# Fitting a nanobody to a TLP18.3/Psb32/MOLO-1 family protein

A phenylalanine on a β-strand, flanked by helices bearing leucines and arginines, marked the centre of this binding site. The target was the TLP18.3, Psb32 and MOLO-1 founding protein of phosphatase from Streptosporangiales, and the binder was a 123-residue nanobody. Every structure and change in binding described here was predicted, not measured.

Target sequence: MTMRGLTAAQADDVRQALLAAERRSGLRFGVFLGEPVGGRRHFAERLHAALGEEADDAVVVFVDVTGRALEIVTGERARRRLPDSACRLTAMSMATAFSVGDLIGGLLYGISALAEQSTARR

Starting nanobody: DVQLVESGGGLVQPGGSLRLSCAASGFTFSSYNMGWFRQAPGKEREFIGAIFKRGNLTFYAISEKGRFTISRDNSKNTLYLQMNSLRPEDTAVYYCAKIKGPLFLTVPDVDYWGQGTLVTVSS

The predicted pose of the binder on its target:
């Protein structure tokens, strides 16, 4: 299952969570599962930049499923609502879930947490 | 109106290579991200990867160690999939896809599908 990472039902759950997060926060969310080309952080930054005009309001979560690691990249406007400290905390919790094989649980938690923190006092 | 027509499929021996093409019409090809999917018999359609509209970045789902390469030629309105070191488990119908909007989901949301081209890898 290394090629997909999620079942069809799980992918639908993630899609629904992303839609809810966007409605709640007004930010755009991208979640990408796969293997990086080059360094993991740099690749995640390229994914984010490739969103073009939406990038400033976007949050990208790149999950390196084989490496059991992730990167969260925020655009300039998104960062004002989701500071790096909030992203690091969320990433740590997600990584903990990934370390015990709970990919879907980590993803659903992470999406919800980022959306909640983005809508708090910002 | 929108048409995506794949070609280049066929029967190939294990270890062989194929280059699939997808001819696009009915929309401004250079304005859209494009992707490849495949569907093996009895399986759900599987995302292979996507290429951004400017051709400057490709994103692959978990791949077979770099055996597949996606490219595009915006001057010819054509998307390509180069497949190397083919194995029997690569047997599937391969689909070109016009991706809806930006890539912000784990599996891209598809606006239009191609007709599909069959790839059979058999000794």

Numbering runs sequentially along each chain. Initially, the nanobody's CDR2 loop covered target Phe32 and the helix around Leu47, while CDR3 lay along the strand and reached target Arg15 and Leu18. Each variant was compared with its parent sequence, the best design at that point.

## 1. Leu57→Tyr and Phe59→Tyr

In CDR2, Leu57 rested against target Arg46 and Leu47, and Phe59 against target Phe32, Leu33, Phe43 and Phe62. What the pair did, basically, was reduce predicted binding, so neither was kept. No reliable pose emerged. Burying hydroxyls in a greasy patch may have been costly, but the swaps could not be judged separately.

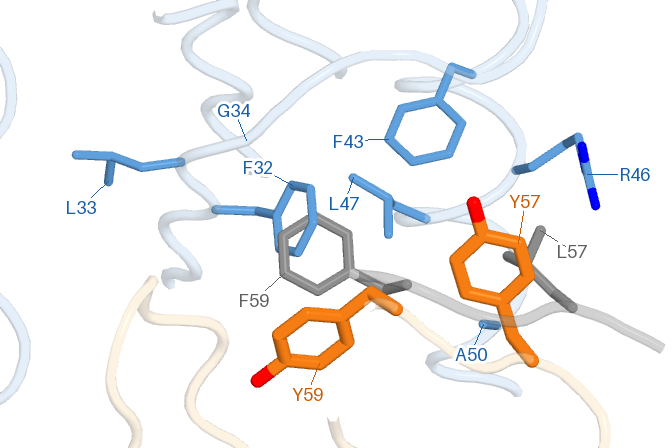
Leu57→Tyr and Phe59→Tyr near target Phe32, Phe43 and Leu47, with old side chains gray, new ones orange and target residues blue. Here and below, any dashes link polar atoms that lie close in one sampled model; a bond that most other predictions lack is treated as absent in the text.

## 2. Leu57→Tyr and Leu103→Gln

Leu57 lay on target Arg46 and Leu47, while Leu103 in CDR3 touched target Phe32. The affinity forecast was a decline from the parent sequence, which stayed. The complex could not be placed with confidence. Both swaps added polarity at largely nonpolar contacts, a plausible cause.

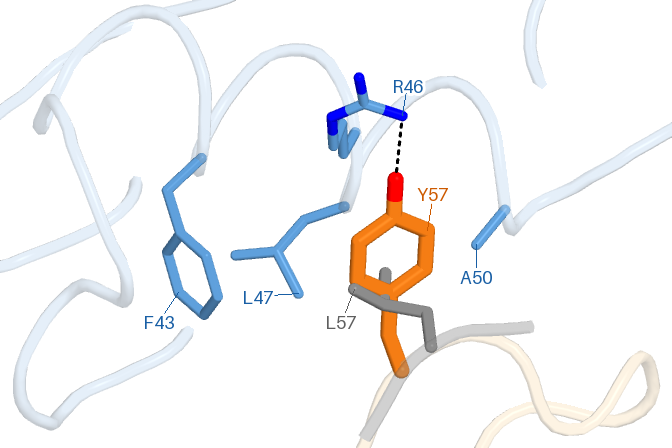
Leu57→Tyr beside target Phe43, Arg46, Leu47 and Ala50.

## 3. Thr58→Pro

Thr58 in CDR2 only grazed target Phe43. The computed guess was that proline strengthened binding, and it was carried forward. Pro58 made the same glancing contact, but binder Phe52 now reached target Phe32. Proline restricts the backbone, so it may have steadied the loop.

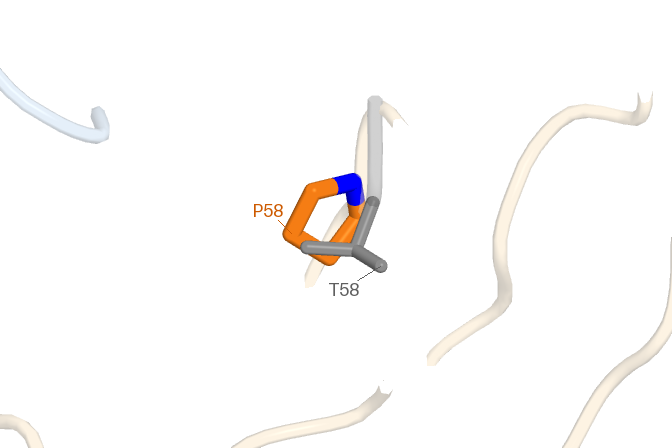
Thr58→Pro, with no target residue close enough to draw.

## 4. Phe52→Asp and Arg54→Ala

In CDR2, Phe52 covered target Phe32, Leu47 and Ala50, and Arg54 met target Gly52. Together the swaps greatly weakened predicted binding and were dropped. There was no dependable pose. Placing a charge against hydrophobic residues was a likely penalty, though losing the arginine could also have mattered.

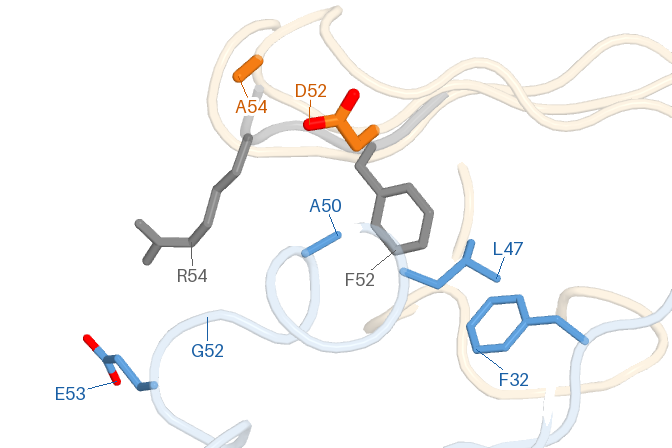
Phe52→Asp and Arg54→Ala near target Phe32, Leu47, Ala50 and Gly52.

## 5. Ile99→Leu and Pro102→Leu

In CDR3, Ile99 had no stable target contact, and Pro102 brushed target Arg28 and Glu54. Next to the parent sequence, this variant was predicted to bind about equally well, and it was not adopted. Leu99 stayed unengaged, Leu102 reached target Leu51, and binder Thr106 met target Leu33. The extra packing brought no evident benefit.

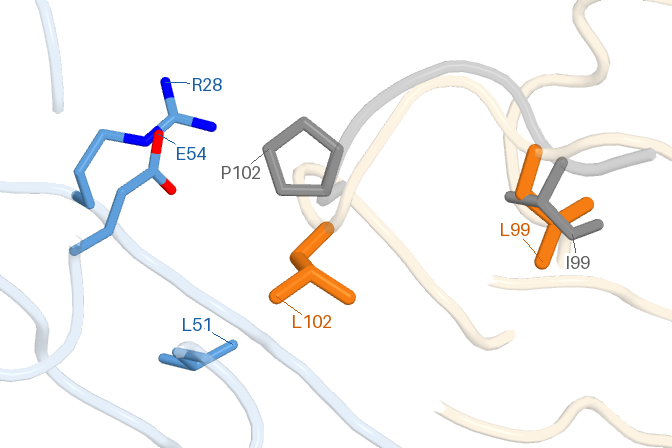
Pro102→Leu and Ile99→Leu with target Arg28, Leu51 and Glu54.

## 6. Leu57→Ile

Leu57 leaned on the target helix at Arg46 and Leu47. Predicted affinity following the swap turned out lower, so leucine stayed. Ile57 touched target Ala50 instead, while binder Thr106 gained target Leu33. Branching nearer the backbone probably kept isoleucine from covering the helix as leucine had.

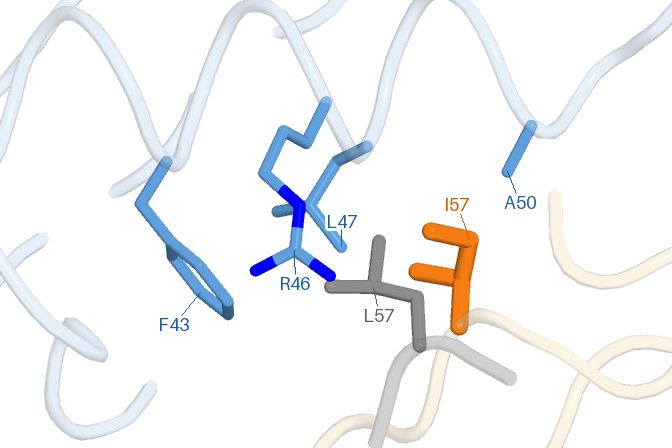
Leu57→Ile beside target Phe43, Arg46, Leu47 and Ala50.

## 7. Ile99→Leu and Leu105→Pro

Ile99 lacked a steady partner, whereas Leu105 in CDR3 sat against target Arg15 and Leu18. What these swaps did, basically, was leave modelled binding about as it was, and neither was retained. Pro105 lay on target Phe32, and framework Glu46 formed a salt bridge with target Arg4, perhaps offsetting the lost helix contacts.

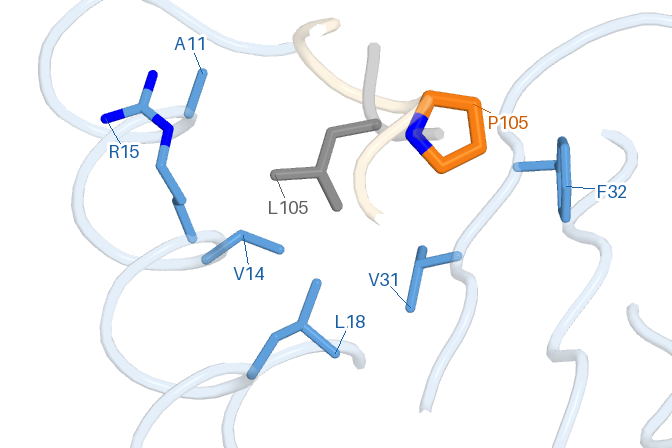
Leu105→Pro near target Arg15, Leu18, Val31 and Phe32.

## 8. Gly101→Arg and Leu105→Trp

Gly101 in CDR3 made no lasting contact, and Leu105 touched target Arg15 and Leu18. The affinity forecast was an improvement over the parent sequence, and both swaps were kept.

Arg101 found no steady partner, and Trp105 merely skimmed target Val31. The gains lay elsewhere: binder Glu46 paired with target Arg4, and binder Thr106 and Trp113 met target Leu33 and Met1, respectively. The benefit may have been indirect and could not be assigned to either swap.

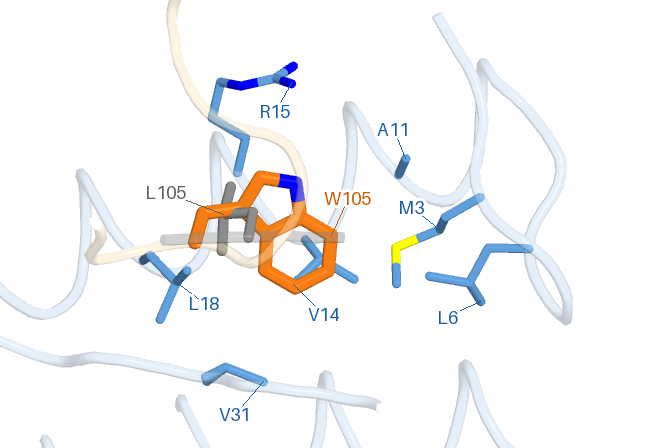
Leu105→Trp near target Leu6, Arg15, Leu18 and Val31.

## 9. Phe52→Ile

Binder Phe52 spanned target Phe32, Leu47 and Ala50. The computed guess was that isoleucine weakened binding, so the parent sequence stood. Ile52 held only Ala50, the pose shifted, and binder Phe59 lost target Leu33, although CDR3 gained contacts. In this background, the smaller side chain apparently left the patch underfilled.

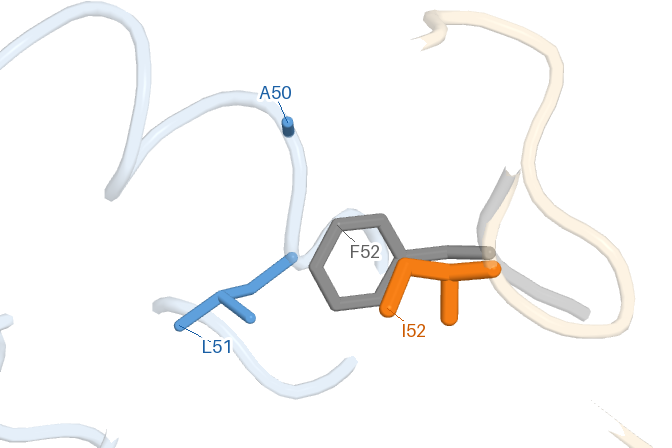
Phe52→Ile near target Ala50 and Leu51, with the old binder laid onto the new pose.

## 10. Pro102→Val and Trp105→Leu

Pro102 now had no consistent contact, and Trp105 lightly touched target Val31. The swaps weakened predicted binding and were discarded. Val102 grazed target Phe32, Leu105 kept the faint Val31 contact, and binder Thr106 lost target Leu33. A salt bridge from binder Glu64 to target Arg4 also vanished, suggesting effects beyond the swapped residues.

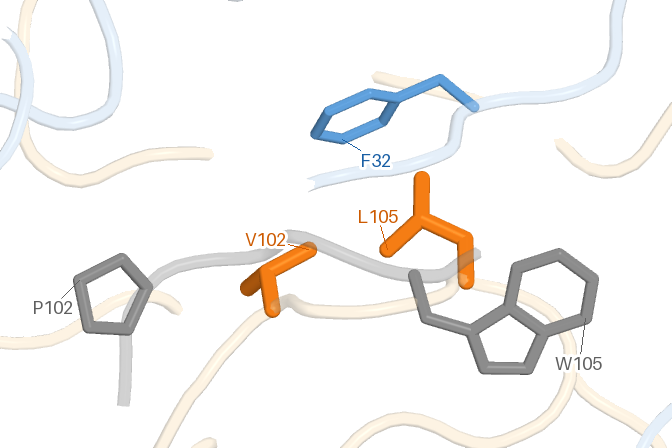
Trp105→Leu and Pro102→Val near target Phe32, with the old binder laid onto the new pose.

## 11. Leu57→Tyr and Phe104→Leu

Leu57 contacted target Phe43, Arg46 and Leu47, while Phe104 in CDR3 brushed target Leu18 and Val31. Next to the parent sequence, this variant was predicted to bind far worse and was set aside. No trustworthy pose was available to explain it. Tyr57 had again accompanied a decline, but was never tested alone.

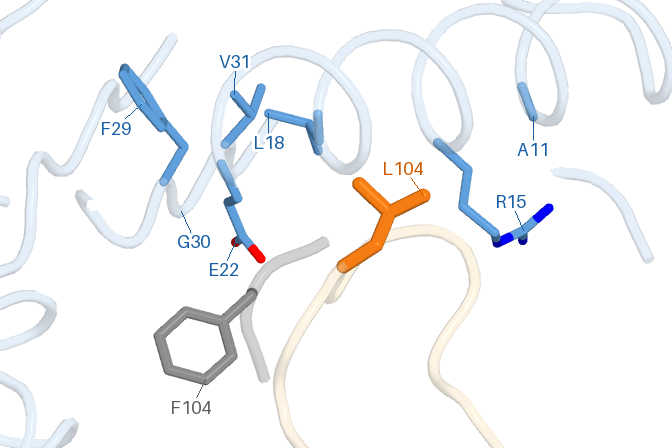
Phe104→Leu near target Arg15, Leu18 and Val31, with the variant laid onto the earlier design's pose.

## 12. Phe59→Met

Phe59 nestled among target Phe32, Leu33, Gly34 and Phe43. Computed affinity following the swap turned out much lower, so phenylalanine remained. Met59 kept only Phe32, and binder Glu46 lost its salt bridge to target Arg4. A flexible chain probably could not replace a broad ring among aromatic neighbours.

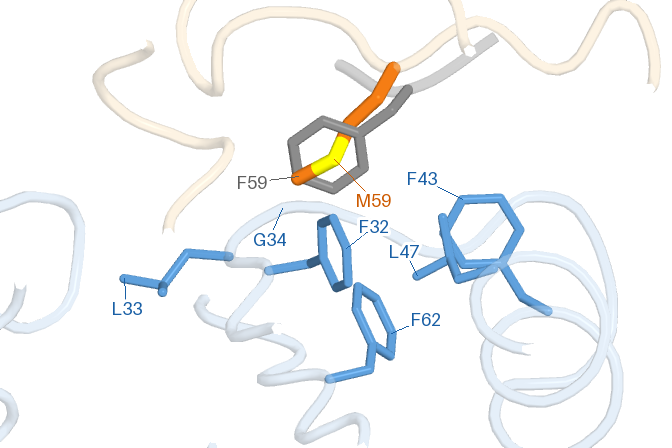
Phe59→Met among target Phe32, Leu33, Gly34 and Phe43.

## 13. Thr106→Tyr

Thr106 in CDR3 touched target Met3 and Leu33 and shared a backbone hydrogen bond with target Val31. What tyrosine did, basically, was boost predicted binding, and it joined the parent sequence.

Tyr106 gave up the Val31 bond, hydrogen-bonded to the backbone of target Leu6, and lay against target Leu6, Ala11 and Leu33. Binder Arg101 and Phe104 gained target Arg28 and Leu33, respectively, while some framework contacts disappeared. Tyrosine's reach likely let it combine nonpolar packing with a polar anchor.

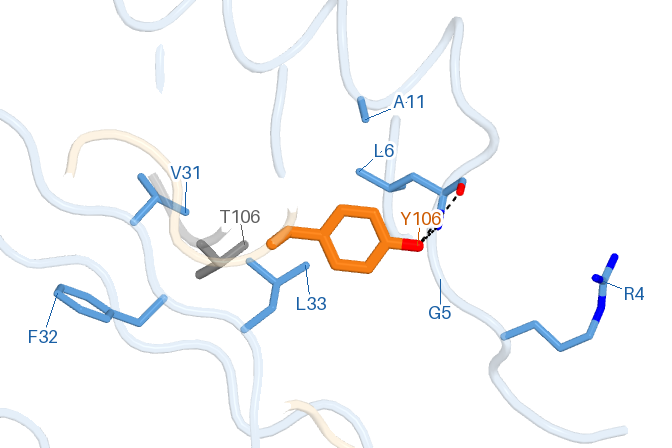
Thr106→Tyr near target Leu6, Ala11, Val31 and Leu33.

## 14. Phe52→Ile and Trp105→Phe

Phe52 still covered target Phe32, Leu47 and Ala50. Trp105 by now rested on target Phe32 and made backbone hydrogen bonds with target Val31 and Leu33. The affinity forecast was an improvement over the parent sequence, and both swaps were carried forward.

Phe105 preserved those interactions, and Ile52 kept Phe32 and Ala50. Binder Lys53 gained a salt bridge with target Glu54, although binder Leu103 lost target Leu18 and Leu19. Since Ile52 alone had fared worse earlier, its effect probably depended on context, perhaps Phe105 or Tyr106.

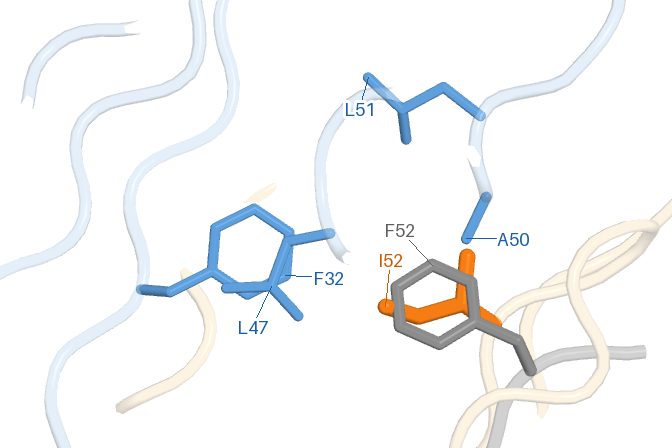
Phe52→Ile near target Phe32, Leu47, Ala50 and Leu51.

## 15. Arg101→Lys

Arg101 now formed salt bridges with target Glu22 and Glu54 and lay against target Arg28 despite their like charges. The computed guess was that lysine weakened binding sharply, so arginine stayed. Lys101 held no steady contact, the pose moved, and binder Lys53 lost its salt bridge. Arginine's broad guanidinium group could presumably span both glutamates where lysine's single amine could not.

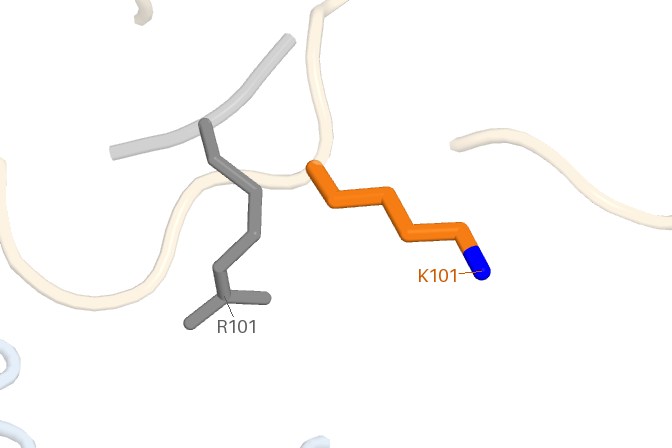
Arg101→Lys, with the old binder laid onto the new pose and no target residue close enough to draw.

## 16. Leu57→Phe

Leu57 touched target Arg46, Leu47 and Ala50. The swap had essentially no effect on predicted binding and was not kept. Phe57 added target Phe43, while binder Phe104 lost target Leu33, possibly an even trade. A ring evidently fitted here, hinting that any trouble with tyrosine involved its hydroxyl or the earlier backgrounds.

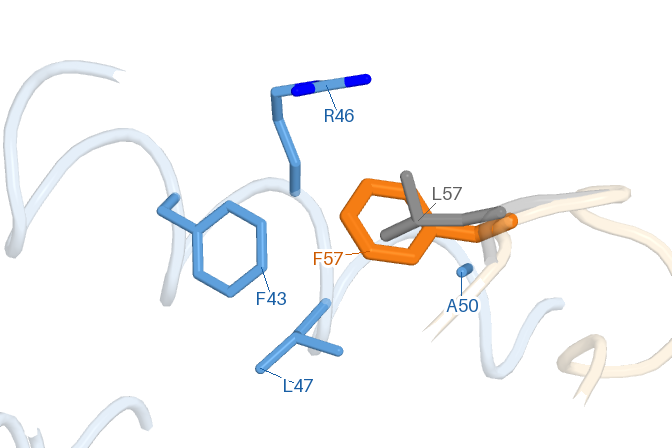
Leu57→Phe beside target Phe43, Arg46, Leu47 and Ala50.

## What this target wants from a binder

Variant 14 was the best design, predicted to bind far better than the start. It carried Phe52→Ile, Thr58→Pro, Gly101→Arg, Leu105→Phe and Thr106→Tyr.

Final nanobody: DVQLVESGGGLVQPGGSLRLSCAASGFTFSSYNMGWFRQAPGKEREFIGAIIKRGNLPFYAISEKGRFTISRDNSKNTLYLQMNSLRPEDTAVYYCAKIKRPLFFYVPDVDYWGQGTLVTVSS

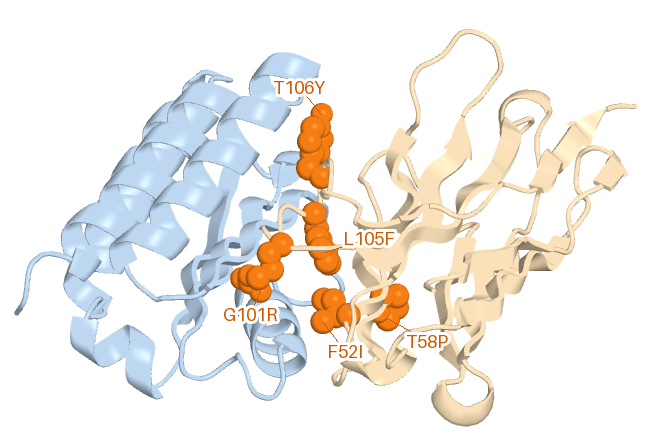
The final complex, with the target pale blue, the binder pale orange and side chains that differ from the start as orange spheres.

In CDR2, the predictions favored hydrophobic cover for target Phe32 and the neighbouring helix: phenylalanine at 59, leucine or phenylalanine at 57, and phenylalanine or, depending on context, isoleucine at 52. Proline suited position 58. Nearby, binder Lys53 and Arg54 paired with target Glu54 and Glu53.

In CDR3, they favored arginine at 101 between target glutamates and tyrosine at 106 reaching target Leu6. In the confidently modelled final interface, binder Phe104 lay between helix and strand, while the backbones of binder Leu103 and Phe105 paired with that strand.

The predictions argued against methionine at 59, isoleucine at 57 and lysine at 101, however conservative those swaps looked. With less certainty, because the swaps came in pairs, they also disfavored adding polarity to the hydrophobic patch or removing the ring at 104.